# Fitting a minibinder to a MerR-type protein from Ruminococcus

How do you grip a surface that is oily in the middle and polar around the rim? The target, an HTH merR-type domain-containing protein from Ruminococcus sp., offers leucines, methionines and aromatic rings across helices and strands, bordered by acidic side chains and histidines. A binder must cover the nonpolar surface without stranding polar groups away from water.

Target: MHELKTINEVCKMLGLTSRTIRYYEQLGLIVTKHENKNALRRLDGENIERLRKIRFLRKLGLSLDEIKSAVVSDETAAEMIRGKSAELSAEMAALDDRIRMLHVVLTAAEKGENIYDAEKKLHQPVDDPENLRIAETVTRLLAERRFAELPQYLDGEMKTMPPEFIGHLWDNHIKPCGAFVGYGGLQTDGSEIVSRLRFEKLGVKIRMHICGGVAATVFLQYCRVDETA

Starting binder: MSFFLASSSSGGSSRSRSRRFFFRLMILLAKYAGNEEELERETERLRRALGISPEEVESFLRELRGYFEENPESFEILRRHFSR

Co-folded model of the target and the binder:
């Protein structure tokens, strides 16, 4: 517990650079010891454990200022981690919305429209009634195996796929799910509309970005049957 | 679009460029079946155009080839459609 280790030894133990450890000392986050001006600086077990905590908190995305507060107590650390989680969640939401906006602009470009005129379309909500109608239609066409009718609701490379191939993809995906039971409805999830289908053994979620009158992306996921209600 | 990727547990973090690349790569596999040199050239061209890392390309190729090995009829449908 009280074995002293040199900075170089601690670098090897923790995967930190000596510059990083000295910087943390400069900030007052750790304390080193030396017996005289010529002795190598060393760290005791308490400060080695503090470095382990700092490294972990940095991996979670905390700034050094936040870490200074977090190392005061476990309660303070939990509070700082909670705040960081909220911050990152907000950043994820902002990025998701930016992706939605990019899809709107790209759909306009594929129709030959001036992309700078697409700005007015950026304010349409994800759950616009037309978007919900398209999502419901794509869902029904897949569940009813009406693959030849799908291309008019698809975009990009999927629009060029033969309906027979789409049918094989669908059948391979639902093979482990058992018999179709029913529809679970639509919900929004960020920039996506999610349709839920209930089968005997598994559920299926169909995730769609709907813009410009088409499903720009269609994405299938398995889920538990109780998640389809 | 991404029917194929839905079961890979990508966690909904799929990027638009990666999804477009994946489908275009699938078409290239079908179009240049049996011509590894041309497939490699066209894949590299597409990778650069869409800004996809070489590691992602290898991952996508492994996934697509694995799927079509297990589902050769599906690959044949694509091959017939795109190879002319």
């Amino acid at each position: 517990m009280h074995e002293l280790k040199t900075i170089n030894e601690v670098c090897k133990m923790l995967g930190l650079t000596s510059r990083t450890i000295r910087y943390y000392e400069q900030l007052g986050l750790i304390v080193t010891k030396h017996e005289n001006k010529n002795a190598l600086r060393r760290l005791d077990g308490e400060n080695i454990e503090r470095l382990r905590k700092i490294r972990f908190l940095r991996k979670l995305g905390l700034s050094l200022d936040e870490i200074k507060s977090a190392v005061v107590s476990d309660e303070t650390a939990a509070e700082m981690i909670r705040g960081k989680s909220a911050e990152l969640s907000a950043e994820m939401a902002a990025l998701d919305d930016r992706i939605r906006m990019l899809h709107v602009v790209l759909t306009a470009a594929e129709k030959g429209e001036n992309i700078y005129d697409a700005e007015k379309k950026l304010h349409q909500p994800v759950d616009d009634p037309e978007n919900l109608r398209i999502a419901e239609t794509v869902t029904r066409l897949l569940a009813e195996r009406r693959f030849a009718e799908l291309p008019q609701y698809l975009d990009g490379e999927m629009k060029t796929m033969p309906p027979e191939f789409i049918g094989h993809l669908w059948d391979n995906h639902i093979k482990p799910c058992g018999a179709f039971v029913g529809y679970g409805g639509l919900q929004t999830d960020g920039s996506e509309i999610v349709s839920r289908l209930r089968f005997e053994k598994l559920g299926v979620k169909i995730r769609m970005h709907i813009c410009g009158g088409v499903a720009a992306t269609v994405f299938l996921q398995y889920c538990r049957v109780d998640e389809t209600a | 679009m991404s029917f194929f990727l839905a079961s890979s547990s990508s966690g909904g973090s799929s990027r638009s460029r990666s999804r477009r690349f994946f489908f275009r790569l699938m078409i290239l596999l079908a179009k240049y079946a049996g011509n590894e040199e041309e497939l490699e050239r066209e894949t590299e061209r597409l990778r650069r155009a869409l800004g996809i890392s070489p590691e992602e390309v290898e991952s996508f190729l492994r996934e697509l080839r694995g799927y079509f090995e297990e589902n050769p009829e599906s690959f044949e449908i694509l091959r017939r459609h795109f190879s002319r």

All structures and binding outcomes here come from computation; none is measured in a laboratory. Each candidate is compared with the template, the best design so far. Every mutation is in the 84-residue binder, and every residue numbered above 84 belongs to the target.

## Alanine 6 to proline

The binder's Ala6 sits in a loop against the target's Phe219. What happens if proline stiffens that loop?

Prediction: The mutation is tolerated, and the template stays. Pro6 has no steady contact, while Phe4 picks up the target's Met158, perhaps in compensation.

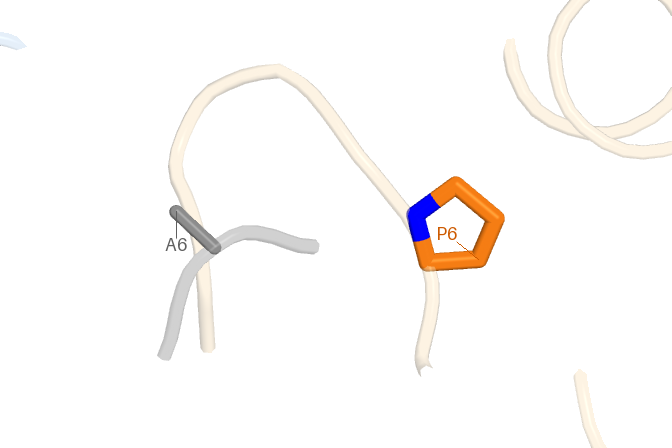
Alanine 6 to proline, with the old binder overlaid on the new pose and no target residue near; close-ups show old side chains gray, new ones orange and target residues blue. The close-ups each come from a single predicted structure, whose polar contacts are dashed; the text goes by what most predictions agree on, which may be fewer bonds.

## Alanine 6 to methionine, isoleucine 27 to tryptophan, tyrosine 67 to asparagine

Ala6 touches the target's Phe219, Ile27 in helix 1 meets Met161, and Tyr67 in helix 3 lies on Leu169 while hydrogen-bonding to Asn172. How does resizing all three fare?

Prediction: The loss is large, and no reliable pose emerges. Tryptophan may crowd its site and asparagine may leave Leu169 uncovered, but the effects cannot be separated.

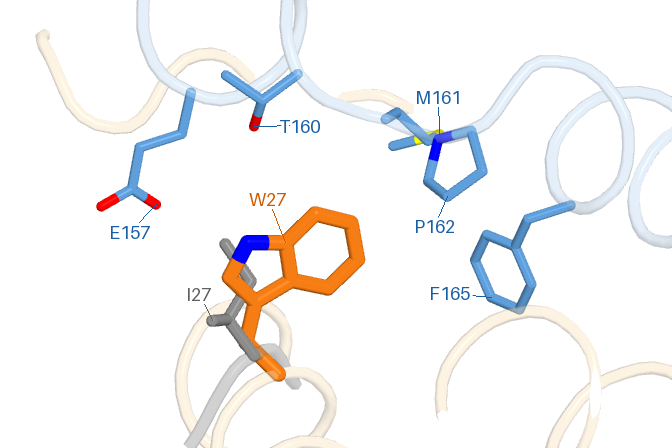
Isoleucine 27 to tryptophan, with target Glu157, Thr160, Met161, Pro162 and Phe165.

## Serine 2 to asparagine, alanine 6 to threonine, phenylalanine 68 to methionine

Ser2 has no steady partner, Ala6 meets the target's Phe219, and Phe68 in helix 3 rests on Phe165. What do these replacements bring?

Prediction: Binding is reduced. The binder shifts, Thr6 only grazes His173, neither Asn2 nor Met68 holds a contact, and Tyr67 leaves Leu169 and Asn172. Losing ring-against-ring packing may contribute.

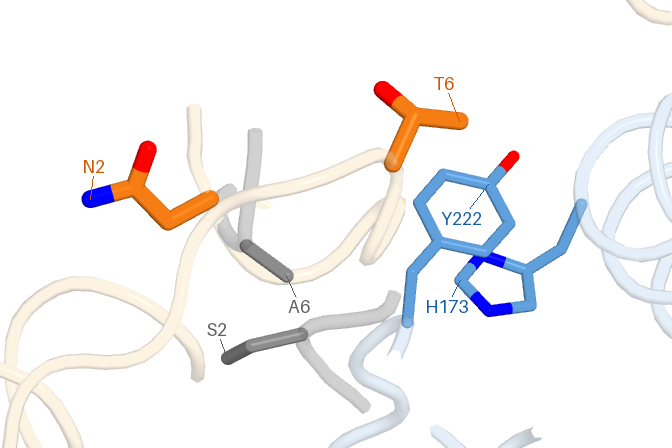
Alanine 6 to threonine and serine 2 to asparagine, old binder overlaid on the new pose, with target His173 and Tyr222.

## Arginine 19 to lysine, phenylalanine 22 to glutamine, alanine 49 to glutamate

Arg19 in helix 1 lies against the target's Phe219; Phe22 and Ala49, also helical, have no steady target contacts. Can these mutations matter?

Prediction: They bring a gain, and this candidate becomes the template. Lys19 keeps Phe219, while Gln22 and Glu49 stay off the target. In the shifted pose, the binder's Phe4 reaches Val218, and Leu5 meets Met158 and forms a backbone hydrogen bond with Val218. Better strand pairing may explain the gain, though no single mutation can claim it.

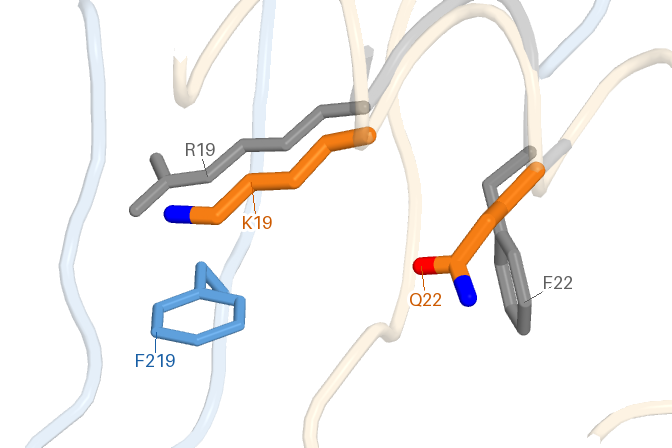
Arginine 19 to lysine and phenylalanine 22 to glutamine, old binder overlaid on the new pose, with target Phe219.

## Phenylalanine 4 to tyrosine, glycine 11 to tyrosine, serine 13 to alanine

Phe4, on the binder's strand, now nestles among the target's Leu142, Ile166, Leu169, Trp170, Val218 and Leu220. In the loop, Gly11 brushes Asp96 and Ile99, and Ser13 has a backbone hydrogen bond to Asp96. What follows from changing them?

Prediction: The candidate scores below the template. The pose moves and Tyr11 finds Met92, but Tyr4 and Ala13 lose their partners. A hydroxyl is plausibly costly to bury in so oily a pocket.

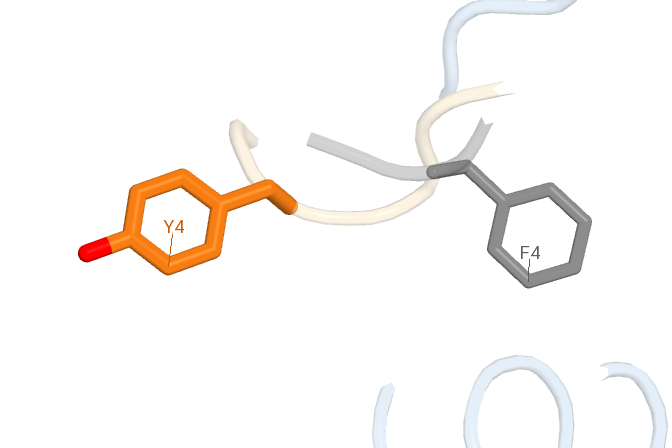
Phenylalanine 4 to tyrosine, old binder overlaid on the new pose, with no target residue near enough to draw.

## Leucine 5 to phenylalanine, phenylalanine 23 to leucine, asparagine 71 to proline

Leu5 touches the target's Leu154 and Met158 and pairs with Val218. Phe23 covers Glu157, Met158 and Met161, and Asn71 hydrogen-bonds to Asn172. How does the interface respond?

Prediction: Binding is greatly reduced, with no trustworthy pose to inspect. Crowding at the strand, thinner packing from helix 1 and a stiffened loop are all possible causes.

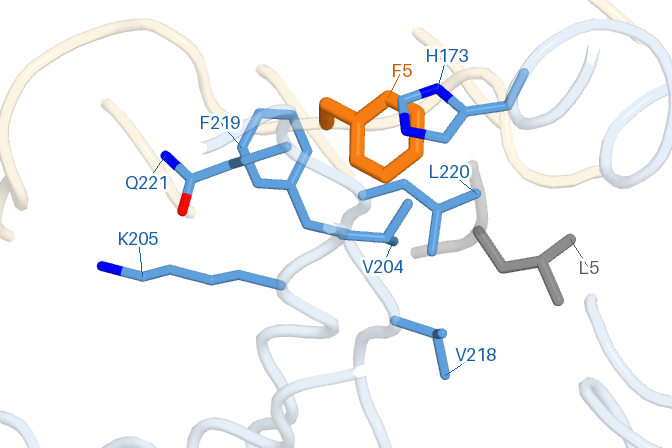
Leucine 5 to phenylalanine, overlaid on the template's pose, with target His173, Val204, Lys205 and Val218 through Gln221.

## Methionine 26 to phenylalanine, phenylalanine 68 to leucine, isoleucine 77 to phenylalanine

All three old residues touch the target's Phe165, and Ile77 in helix 4 also meets Pro162, Glu164 and His168. What comes of redistributing the rings?

Prediction: The combination is unfavorable. Phe26 and Phe77 keep Phe165, but Leu68 loses it. As the binder shifts, Phe4 leaves Leu142, Ile166 and Leu169, and Leu5 only partly replaces it. Shape seems to matter as well as oiliness.

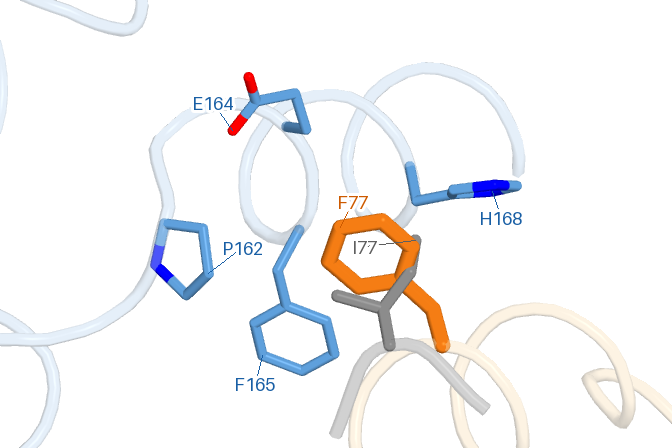
Isoleucine 77 to phenylalanine, with target Pro162, Glu164, Phe165 and His168.

## Methionine 1 to tyrosine, leucine 5 to asparagine, isoleucine 77 to leucine

Met1 grazes the target's His173, Leu5 meets Leu154, Met158 and Val218, and Ile77 spans Pro162, Glu164, Phe165 and His168. Which way does this candidate go?

Prediction: Binding is essentially unchanged, so the template stays. In a shifted pose, Tyr1 has no steady partner, Asn5 meets Phe219 and Leu77 keeps only Glu164. New contacts, including Phe4 with Met158 and Met26 with Met161, may offset the losses.

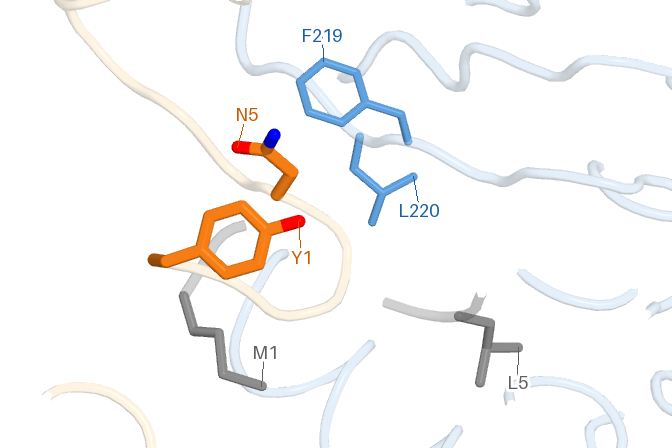
Leucine 5 to asparagine and methionine 1 to tyrosine, old binder overlaid on the new pose, with target Phe219 and Leu220.

## Phenylalanine 4 to tyrosine, serine 7 to proline, serine 10 to glutamine

Phe4 fills the nonpolar pocket. In the loop, Ser7 hydrogen-bonds to the target's Asp155 and to the backbone of Ala216, which Ser10 also touches. What should we expect?

Prediction: These mutations are damaging together. The pose shifts, Tyr4 lies on Phe219 outside the pocket, and Pro7 and Gln10 lose contact. Proline has neither a hydroxyl nor a backbone NH, which may compound the difficulty of burying tyrosine.

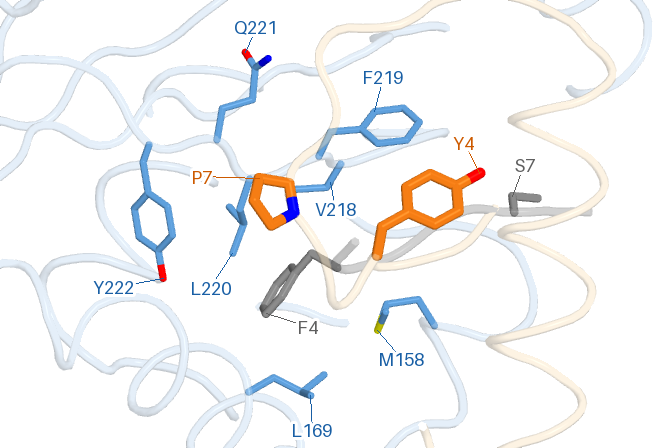
Phenylalanine 4 to tyrosine and serine 7 to proline, with target Met158, Leu169 and Val218 through Tyr222.

## Serine 7 to histidine

Ser7 sits against the target's Asp155 and Ala216. Can a larger polar residue do its job?

Prediction: Binding is reduced. His7 moves to Tyr222, and in the shifted pose Phe4 loses Leu142 and Val218. As with proline, serine's hydrogen bonds vanish, suggesting that a small hydroxyl side chain suits this spot.

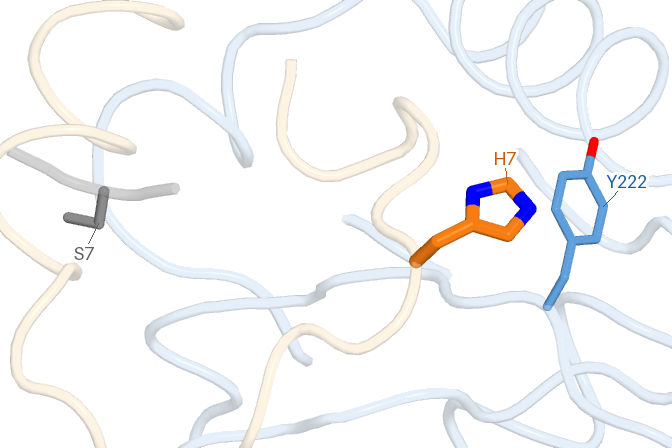
Serine 7 to histidine, old binder overlaid on the new pose, with target Tyr222.

## Serine 8 to glutamine

The neighboring Ser8 only brushes the target's Glu157. Does length matter here?

Prediction: The candidate scores level with the template, which is kept. Gln8 grazes His103, and Arg24 stops packing against Glu157. This lightly engaged position probably has room to spare.

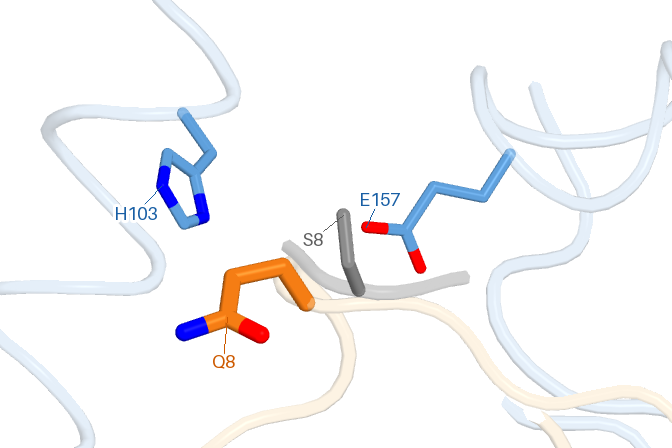
Serine 8 to glutamine, with target His103 and Glu157.

## Alanine 6 to serine, glycine 11 to asparagine, leucine 78 to methionine

Ala6 skims the target's Met158, Ala216 and Thr217, and Gly11 skims Asp96 and Ile99. Leu78 in helix 4 rests on Met161 and Phe165. What is the net effect?

Prediction: It is a loss. Met78 adds Pro162, but the binder shifts, Ser6 and Asn11 make only glancing contacts, and Phe4 loses Leu142, Ile166 and Val218. The loosened pocket probably outweighs the addition.

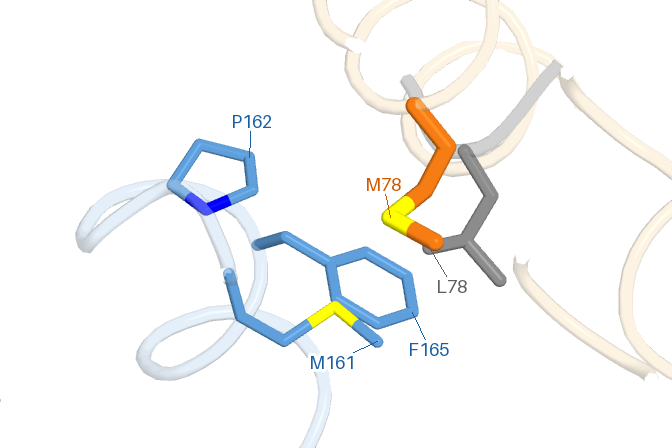
Leucine 78 to methionine, with target Met161, Pro162 and Phe165.

## Serine 74 to alanine

Ser74 in helix 4 touches the target's Phe165 and hydrogen-bonds to His168. What happens without its hydroxyl?

Prediction: Binding is improved, and Ala74 joins the template. It packs against both rings, although Tyr67 and Asn71 lose their hydrogen bonds to Asn172. Alanine favors helices and is cheaper to bury, which likely repays the lost bonds.

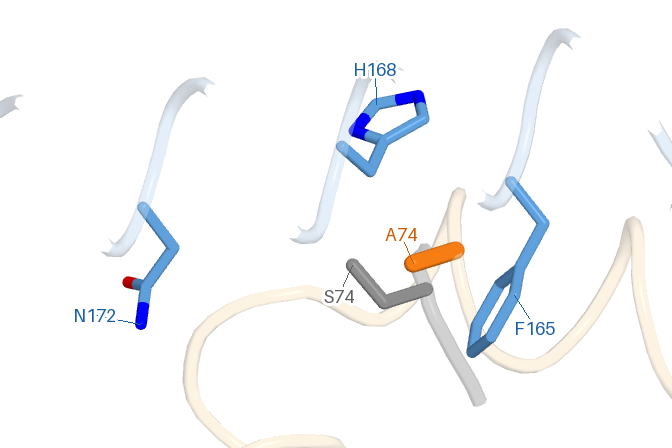
Serine 74 to alanine, with target Phe165, His168 and Asn172.

## Methionine 1 to phenylalanine, phenylalanine 4 to leucine, phenylalanine 23 to tyrosine

Met1 now has no steady partner. Phe4 meets the target's Leu169, Val218 and Leu220, and Phe23 covers Glu157, Met158 and Met161. How does this set compare?

Prediction: It scores below the template. Tyr23 keeps the same neighbors and Phe1 finds Leu169, but the pose shifts, Leu4 loses contact and Phe68 leaves Phe165. Like tyrosine, leucine may fit position 4 poorly, though neither is tested alone.

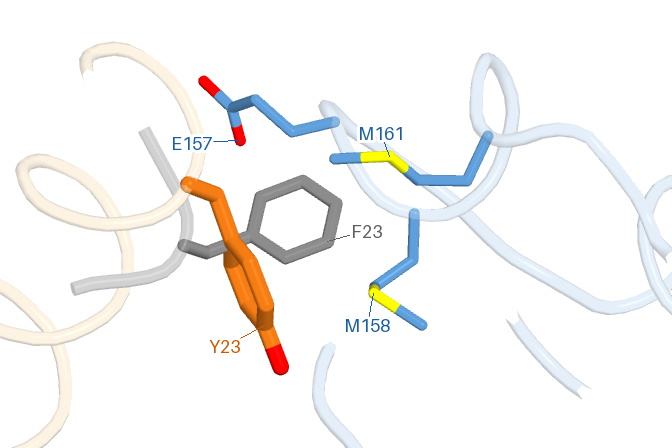
Phenylalanine 23 to tyrosine, with target Glu157, Met158 and Met161.

## Serine 2 to proline, arginine 24 to tyrosine, leucine 64 to valine

Arg24 in helix 1 forms a salt bridge with the target's Glu157, while Ser2 and Leu64 have no steady target contacts. What results from these mutations?

Prediction: The set is advantageous and enters the template. Tyr24 hydrogen-bonds to Glu157, Pro2 grazes Leu169, and Val64 stays off the target. The binder's Phe3 gains Leu142, Ile166 and Trp170 as Phe4 gives up Val218 and Leu220. Seating Phe3 in the pocket may explain the gain, but credit belongs to the set.

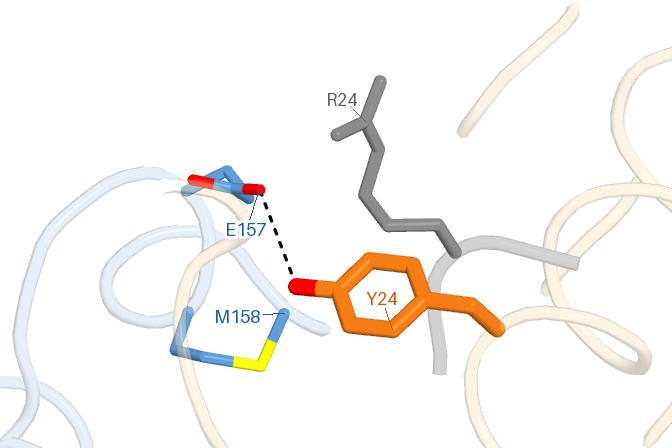
Arginine 24 to tyrosine, with target Glu157 and Met158.

## Valine 57 to alanine

Val57 in helix 3 has no steady contact with the target. Does trimming it matter?

Prediction: The mutation is neutral and is not carried forward. Ala57 also stays off the target, so the interface probably feels little difference.

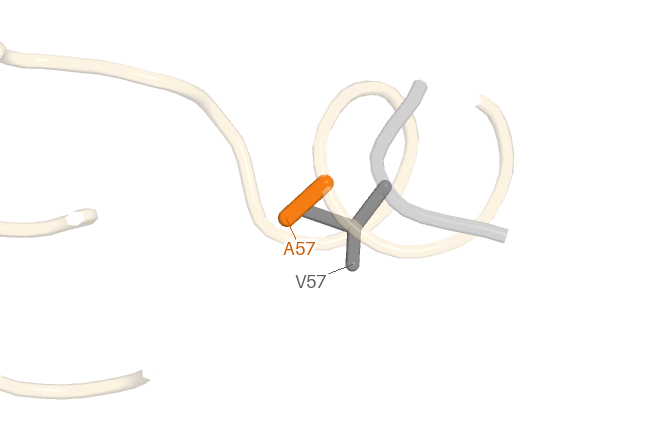
Valine 57 to alanine, with no target residue near enough to draw.

## Phenylalanine 3 to histidine

Phe3 sits among the target's Leu142, Ile166, Leu169, Trp170, His173 and Leu220, and pairs with the Leu220 backbone. Can another ring serve?

Prediction: Histidine is unfavorable. It only skims Phe219 and Leu220, the binder shifts, and Leu5 loses Met158 and Ile166. The smaller, polar ring probably gains too little from this pocket to leave water.

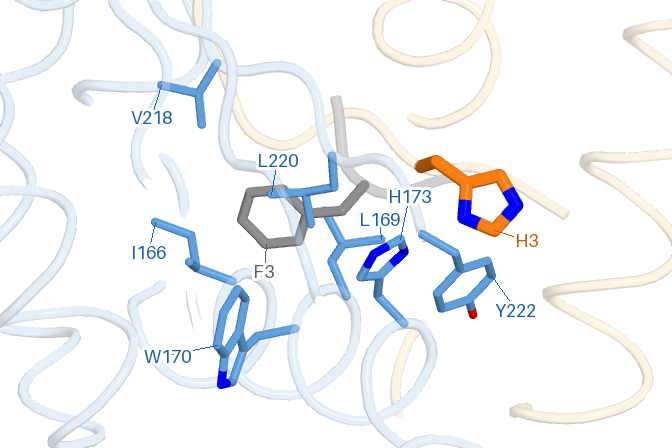
Phenylalanine 3 to histidine, with target Ile166, Leu169, Trp170, His173, Val218, Leu220 and Tyr222.

## Alanine 6 to arginine, serine 13 to aspartate, isoleucine 77 to leucine

Ala6 touches the target's Thr217, Ser13 brushes Asp96 and Glu192, and Ile77 covers Pro162, Glu164 and Phe165. How do new charges and a rebranched side chain fare?

Prediction: Binding is reduced. In the shifted pose, Arg6 grazes Tyr222, Asp13 approaches the like-charged Asp96, and Leu77 keeps only Glu164. Since Leu77 also appears in a tolerated candidate, repulsion or a disturbed loop is the likelier cause.

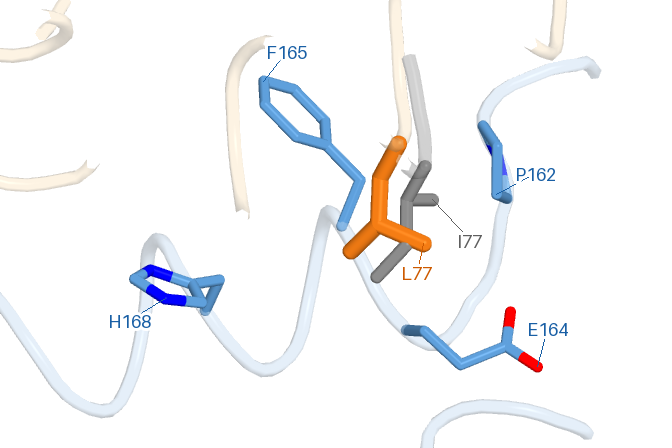
Isoleucine 77 to leucine, with target Pro162, Glu164, Phe165 and His168.

## What this target wants from a binder

The best design carries Pro2, Lys19, Gln22, Tyr24, Glu49, Val64 and Ala74. It is predicted to bind far better than the starting binder, with a confidently modelled interface.

Best design: MPFFLASSSSGGSSRSRSKRFQFYLMILLAKYAGNEEELERETERLRRELGISPEEVESFLREVRGYFEENPEAFEILRRHFSR

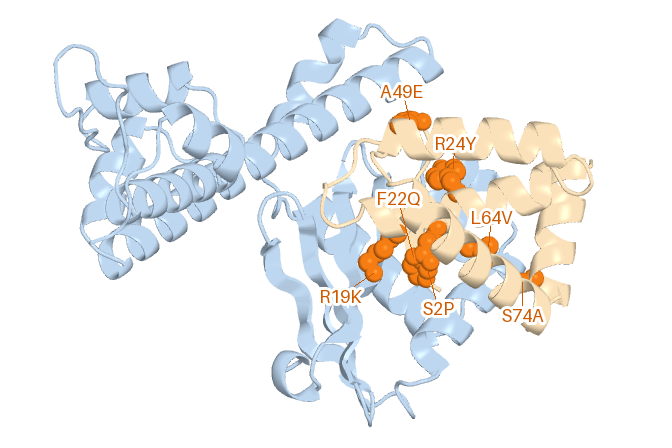
The whole final complex, target pale blue and binder pale orange, with side chains that differ from the start as orange spheres.

The predictions favor a phenylalanine on the binder's strand, here Phe3, in the pocket formed by the target's Leu142, Ile166, Leu169, Trp170 and Leu220. Beside it, Phe4 rests on Phe219 and Leu5 on Met158 and Ile166, with backbone pairing to Leu220 and Val218.

They also favor nonpolar cover on the target's Met158, Met161, Phe165 and Leu169, supplied by the binder's Phe23, Met26, Ile27, Tyr67, Ile77 and Leu78, with a small alanine at 74 against Phe165 and His168. Polar partners belong at the rim, where Ser8 and Tyr24 meet the target's Glu157 and Arg15 meets Glu192.

The clearest things to avoid are a polar ring at binder position 3 and a bulky replacement for Ser7. Evidence from combined mutations also cautions against replacing Phe4 or Phe68, or placing an acid near the target's Asp96. Throughout, an added contact is predicted to be a poor bargain if it unseats the strand's phenylalanine from its pocket.